The target is a universal stress protein from Pseudomonadota.

Target sequence: MGIHNRILLAVDLHPDYDEYTTQRAVAFAKEQNAQLYIIHCIEPIHAYGAAQGYQLILEVEKQVEDEANKALSELAKQYNIPEEQQIIMQGPPQRVIVEQAKTLNADLIIVGEHGRHGFSLLFGSTADGIIHHAHCDVLAIRAQEEKKAE

Starting minibinder sequence: NEEDDERIKMVREEYADFFEDAIRRVKRFKEEFDDDDDREFREILLKLANKMFKYAYYRAVREFKRRGLDGDFLDDLFDKFKDRLKRILFR

Here is the predicted structure of the unmutated complex.
């Protein structure tokens, strides 16, 4: 029995950095003989302030969720993470991730720290928020050079 | 290798069709909305389309990497669709 038994990995689904972060998280979970859950948060859009077209906007949001689910499923399949341990949620990442960790009784949250890769909101400020509000240990995996020559 | 070329073509066409469908949806939403909220609505549509493009792009890049293929073409395709979307919304 390891130090951590239930681990929640938060990913942005980026094909470069989340590959490295996921690989490291899977290795940690195996060393601990822990269950590994993987979560992606879809940031909400304040589209609901628009009076007209609300139903059409909801249809597009459904398609976004479907595409995010496919992306998460493809990443998770690569690392043999069971479907029941894959989580898609809508909402502010730092709030959703902390709340899901509580729901799962996770004793470790793993996040990537990448800061400058098109979605810095998801890693920089998100990681800070998770660390400050988490009820359990948080592991921030720093980005490495993701583009290696073959 | 011809089999890899055919697979690249299939992936390109599938994601190009997805991007074109997203652009058509943006155009439809723009045509249906009153001009009173035009700029705010266009910003919302841009955010929605960017989210759709992001996940499709991530999936395509991951598929190319899994096959050991160069993804530079996908970056160019993604940039072209983003530029085209901005022209539709802000011209």
């Amino acid at each position: 029995m390891g130090i951590h038994n239930r681990i929640l990995l938060a990913v942005d689904l980026h094909p470069d950095y989340d590959e490295y972060t996921t690989q490291r998280a899977v290795a940690f979970a195996k060393e601990q003989n822990a269950q590994l859950y993987i979560i992606h948060c879809i940031e909400p859009i304040h589209a609901y302030g628009a009076a007209q077209g609300y139903q059409l906007i909801l249809e597009v949001e459904k398609q976004v969720e479907d595409e995010a689910n496919k992306a998460l499923s493809e990443l998770a399949k690569q690392y043999n993470i069971p479907e029941e341990q894959q989580i898609i949620m809508q909402g502010p990442p730092q709030r959703v991730i902390v709340e899901q960790a509580k729901t799962l009784n996770a004793d470790l949250i793993i996040v990537g720290e990448h800061g400058r890769h098109g979605f810095s909101l998801l890693f920089g400020s998100t990681a800070d928020g998770i660390i400050h509000h988490a009820h359990c240990d948080v592991l921030a995996i720093r980005a490495q050079e993701e583009k290696k020559a073959e | 290798n011809e089999e890899d070329d055919e697979r690249i073509k299939m992936v390109r066409e599938e994601y190009a069709d997805f991007f074109e469908d997203a652009i058509r949806r943006v155009k439809r939403f723009k045509e249906e909305f009153d001009d009173d909220d035009d700029r705010e609505f266009r910003e919302i549509l841009l955010k929605l389309a960017n989210k759709m493009f992001k996940y499709a792009y991530y999936r395509a890049v991951r598929e190319f990497k899994r096959r050991g293929l160069d993804g530079d073409f996908l970056d160019d395709l993604f940039d072209k669709f983003k530029d085209r979307l901005k022209r539709i919304l802000f011209r």

All structures and effects on binding described here are inferred by computation, not measured.

The first variant carries the binder mutation Lys51→Leu, in helix 2, which is predicted to be tolerated. The lysine lies against the target's Ile45 and Val64, donates a hydrogen bond to the backbone of Glu43 and forms a salt bridge with Glu61. Leucine keeps the nonpolar contacts and touches Glu43 but makes neither polar interaction, suggesting that these add little net benefit. The starting design remains the running best.

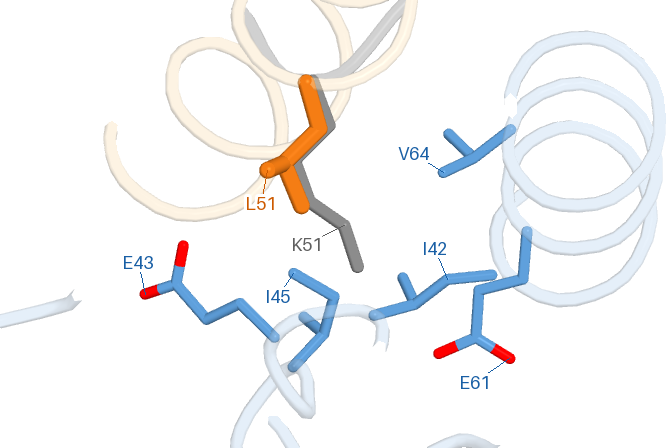
Lys51→Leu, with the old side chain in gray, the new one in orange and target residues, including Glu43, Ile45, Glu61 and Val64, in blue. These views use one predicted model apiece and draw its polar contacts as dashes; the description keeps to bonds found in a majority of the models.

With Lys51→Gln, predicted affinity is essentially unchanged, and the mutation is not kept. Glutamine preserves the hydrogen bond to the target's Glu43 backbone and the contacts with Ile45 and Val64. Only the pairing with Glu61 disappears, so this salt bridge appears dispensable.

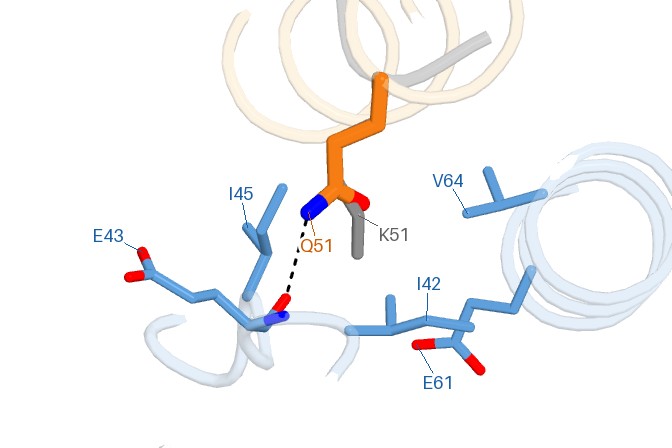
Lys51→Gln beside the target's Glu43, Ile45, Glu61 and Val64.

Tyr58→Pro, farther along helix 2, is predicted to weaken binding severely. The tyrosine spreads across the target's Leu13, His14 and Pro15 and reaches Phe119, whereas proline meets only Pro15. Binder residues Met52 and Tyr55 also lose contacts. Proline lacks the backbone amide hydrogen that a helix relies on, so strain may compound the loss of the aromatic ring. Tyr58 stays.

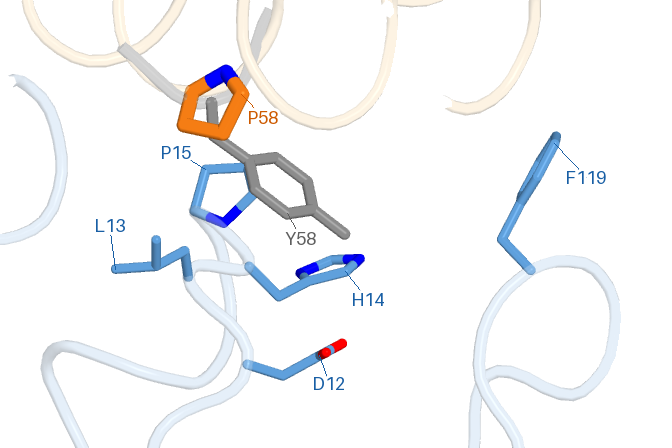
Tyr58→Pro with the target's Leu13, His14, Pro15 and Phe119.

Lys51→Ile is expected to neither help nor hurt. The branched side chain touches the target's Glu43 and Ile45, giving up the lysine's polar interactions and its contact with Val64. Elsewhere, the binder's Phe41 and Ile44 pick up target Ile57. Position 51 seems to accept varied chemistry, with contact to target Ile45 as the common feature. The running best is unchanged.

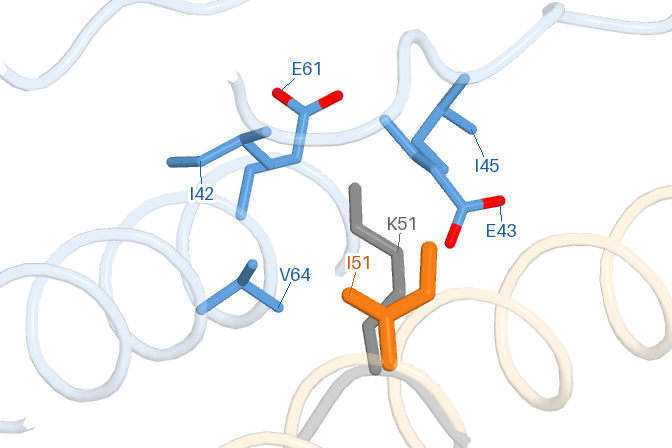
Lys51→Ile near the target's Glu43, Ile45, Glu61 and Val64.

When helix 2 carries Arg59→Glu, predicted affinity decreases. Although close to the target's positive Lys70, the arginine forms salt bridges with Glu67 and Glu74 and rests along Lys70, Ala71 and Glu74. Glutamate finds no lasting partner, probably because it is shorter and repelled by the acidic residues. New salt bridges from binder Lys54 to target Asp12 and from binder Lys65 to target Glu19 do not compensate, and Arg59 is retained.

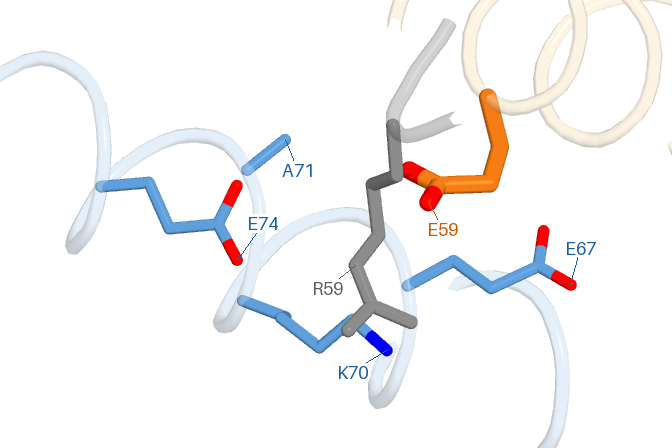
Arg59→Glu opposite the target's Glu67, Lys70, Ala71 and Glu74.

Ala56→Arg, in the same helix, is predicted to strengthen binding. Alanine only grazes the target's Glu67, while arginine is long enough to lie against it and form a salt bridge. The binder's Met52 loses touch with target Val60, but a positive charge facing this acidic helix plausibly outweighs that loss. This variant becomes the running best.

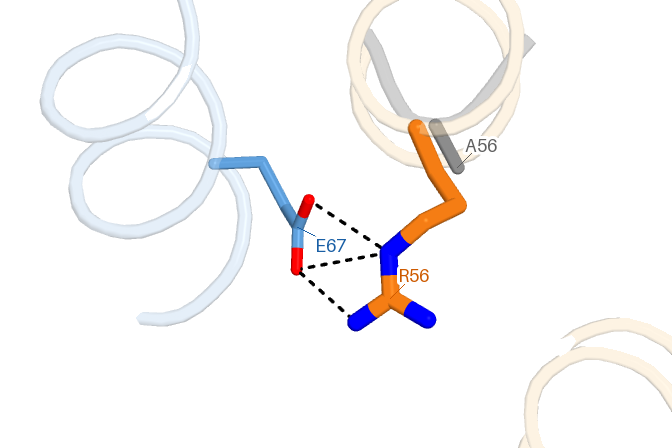
Ala56→Arg beside the target's Glu67.

With Arg56 in place, Arg59→Phe is expected to hurt. The ring still leans on the target's Lys70 and Glu74, but it misses Ala71 and cannot form salt bridges with Glu67 or Glu74. Taken with the glutamate variant, this suggests that position 59 benefits from positive charge and that bulk alone is insufficient. The mutation is dropped.

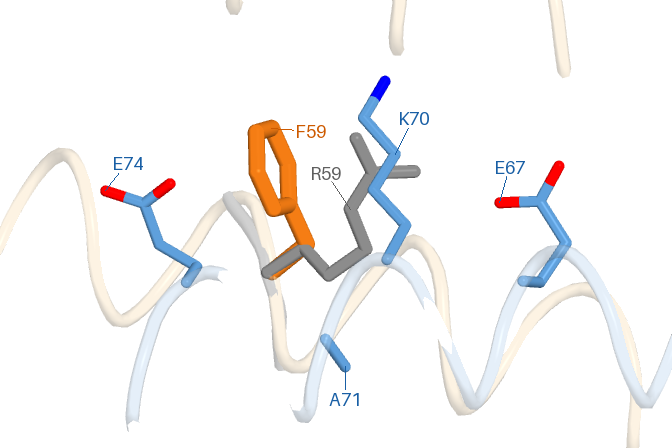
Arg59→Phe with the target's Glu67, Lys70, Ala71 and Glu74.

The helix 2 mutation Tyr55→Asn is predicted to be highly damaging. Tyrosine nestles among the target's Leu13, His40, Val64, Glu67 and Ala68, where a loop, a strand and a helix meet, and it hydrogen-bonds to His40. Asparagine retains only Glu67. The binder shifts on the target, and its Arg56 loses the salt bridge to that glutamate. A small polar side chain apparently cannot fill this site, and Tyr55 is kept.

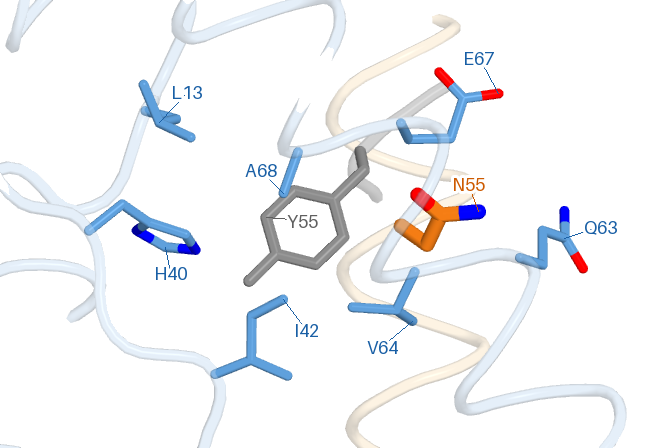
Tyr55→Asn among the target's Leu13, His40, Val64, Glu67 and Ala68.

A helical turn away, Met52→Lys leaves predicted affinity about where it was. In the running best, methionine touches the target's Gln63. Lysine keeps that contact, adds a hydrogen bond to the same residue and reaches Val64. The added contacts bring no evident gain, perhaps because partly removing a charged group from water has its own cost. Met52 stays.

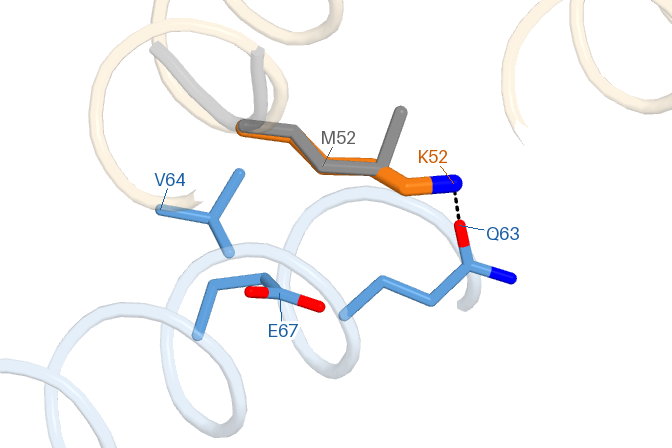
Met52→Lys alongside the target's Gln63, Val64 and Glu67.

Phe41→Ala, near the start of helix 2, is predicted to improve binding. Phenylalanine contacts the target's Tyr54 and Ile57, and alanine keeps only Tyr54. Meanwhile, the binder's Asp38 settles against Tyr54, and its Ile44 moves from target Ile45 to His46. The contacts of position 41 alone do not explain the gain, but removing the ring may let its neighbors fit the target loop more closely. The variant, carrying both Ala41 and Arg56, becomes the running best.

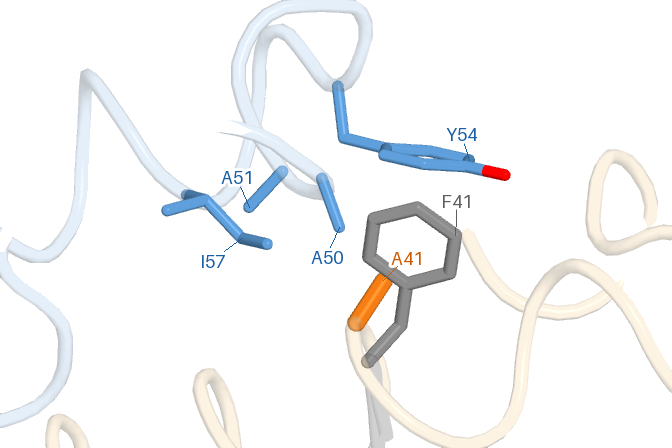
Phe41→Ala near the target's Ala50, Ala51, Tyr54 and Ile57.

On this background, Tyr55→Met is predicted to impair binding greatly. Methionine reaches the target's Leu13, Glu67 and Ala68 but loses Val64 and His40, including the hydrogen bond. Farther away, the binder's Phe29, Phe33 and Asp38 lose interactions with target Tyr54. A flexible nonpolar chain seems a poor substitute for a flat ring tipped with a hydroxyl, and the variant is set aside.

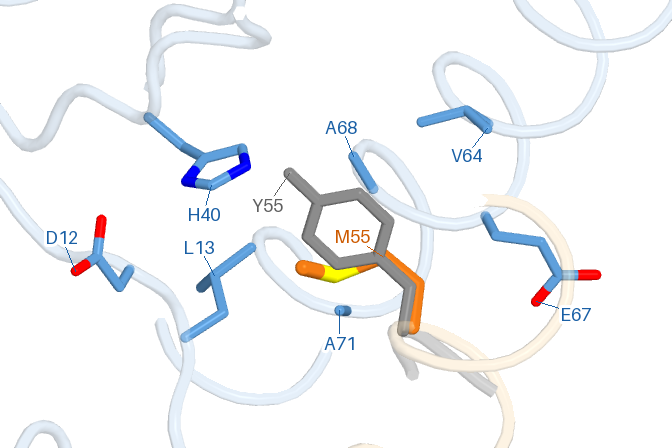
Tyr55→Met with the target's Leu13, His40, Val64, Glu67 and Ala68.

With Tyr55→Leu, predicted affinity decreases sharply. Leucine touches only the target's Glu67 and Ala68, and the binder moves from its earlier placement. Asparagine, methionine and leucine all forfeit the target's His40 and Val64, which points to a need for tyrosine's reach and shape. None of these variants separates the contribution of the ring from that of its hydroxyl. The running best keeps Tyr55.

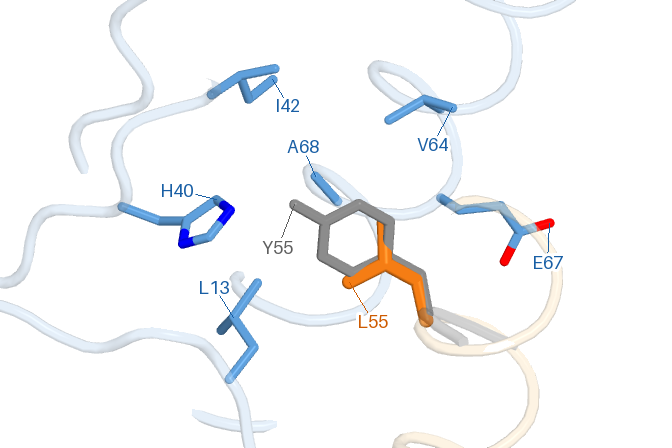
Tyr55→Leu amid the target's Leu13, His40, Val64, Glu67 and Ala68.

Ala41→Trp is predicted to weaken binding. Alanine sits against the target's Tyr54, whereas the much larger indole merely brushes Gln52. The binder's Phe29 and Phe33 trade target Tyr54 for Gly53 and Gln52, respectively, and its Asp38 loses a hydrogen bond to Tyr54. Since alanine fares better than either phenylalanine or tryptophan, bulk here probably disturbs the fit around that target tyrosine. Ala41 is retained.

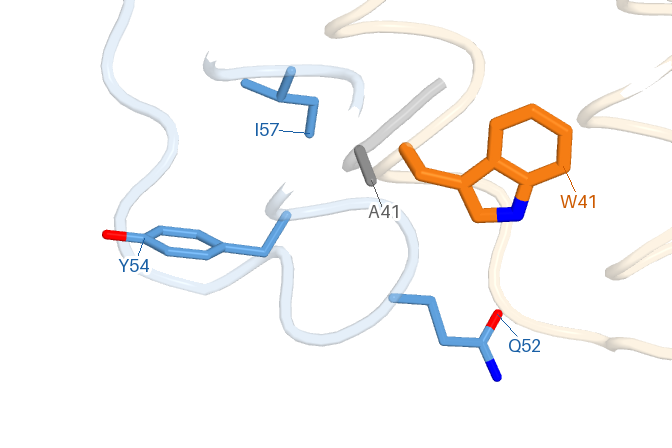
Ala41→Trp beside the target's Gln52, Tyr54 and Ile57.

Arg56→Asn is expected to hurt considerably. Short and neutral, asparagine keeps neither the arginine's close contact nor its salt bridge with target Glu67, and it finds no other stable partner. The binder repositions, with its Phe18 leaving target Glu67 and its Phe29 and Phe33 leaving target Tyr54. Salt bridges gained elsewhere do not rescue it. Because the original alanine also lacks the bridge to Glu67, the size of the loss may partly reflect this wider rearrangement. Arg56 stays.

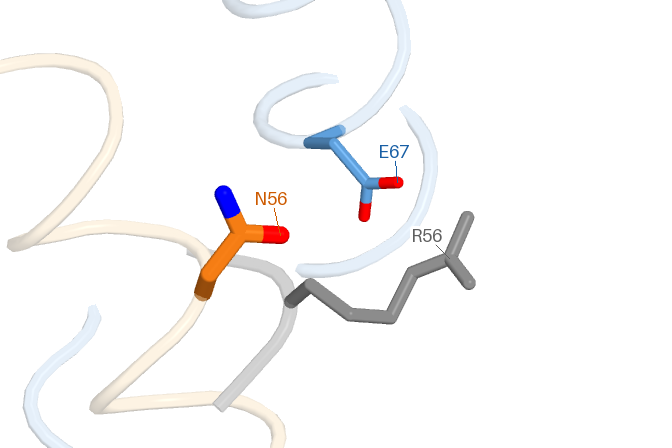
Arg56→Asn opposite the target's Glu67.

In helix 1, Phe18→Met is predicted to be damaging. The phenylalanine ring rests against the target's Glu67, while methionine makes no persistent contact with the target. Binder Phe33 also loses target Tyr54, and binder Glu40 loses target Ala50. The rigid ring may help to seat helix 1 beside the interface in a way that a flexible chain cannot. The mutation is not adopted.

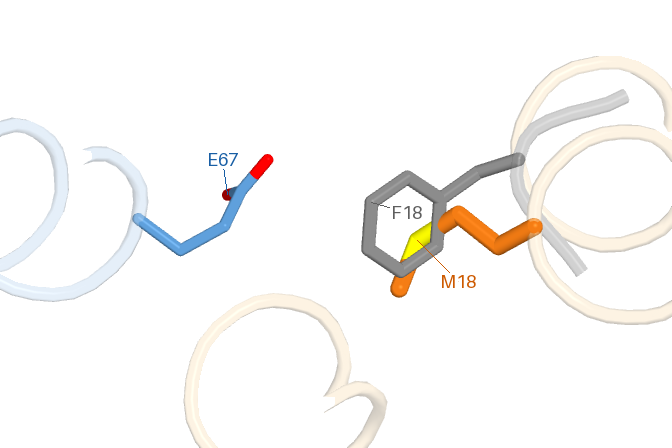
Phe18→Met near the target's Glu67.

The best design overall combines Ala56→Arg with Phe41→Ala. It is predicted to bind far better than the starting design, and its interface is modelled with confidence.

Final sequence: NEEDDERIKMVREEYADFFEDAIRRVKRFKEEFDDDDDREAREILLKLANKMFKYRYYRAVREFKRRGLDGDFLDDLFDKFKDRLKRILFR

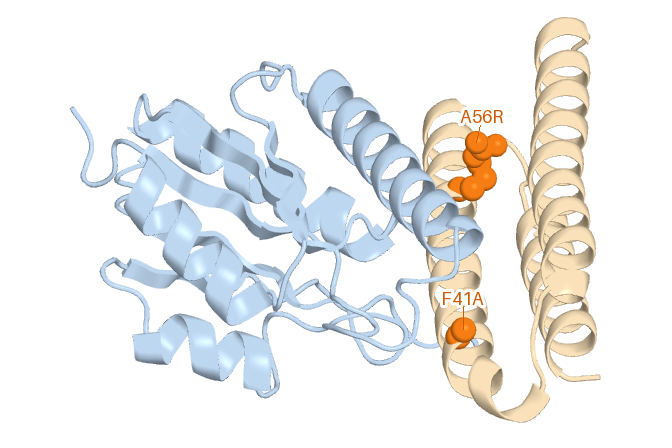
The final complex, with the target in pale blue, the binder in pale orange and the mutated side chains, Ala41 and Arg56, as orange spheres.

The predictions favor a binder that meets this target mainly through helix 2, anchored by tyrosines. Tyr55 fills the site between the target's Leu13, His40 and Val64 and hydrogen-bonds to His40, while Tyr58 covers the target loop from Leu13 to Pro15. Long, positive side chains are preferred at binder positions 56 and 59, where both arginines pair with target Glu67 and Arg59 also reaches Glu74. From helix 1, an aromatic ring at position 18 supports the same patch. A small residue is favored at binder position 41, apparently leaving room for the binder's Phe29, Phe33 and Asp38 to gather around target Tyr54.

Binder positions 51 and 52 tolerate the mutations tried, without predicted benefit. The changes to avoid are smaller, nonaromatic residues at 55, proline at 58, loss of positive charge at 56 or 59, a bulky ring at 41 and replacement of the ring at 18 with a flexible chain.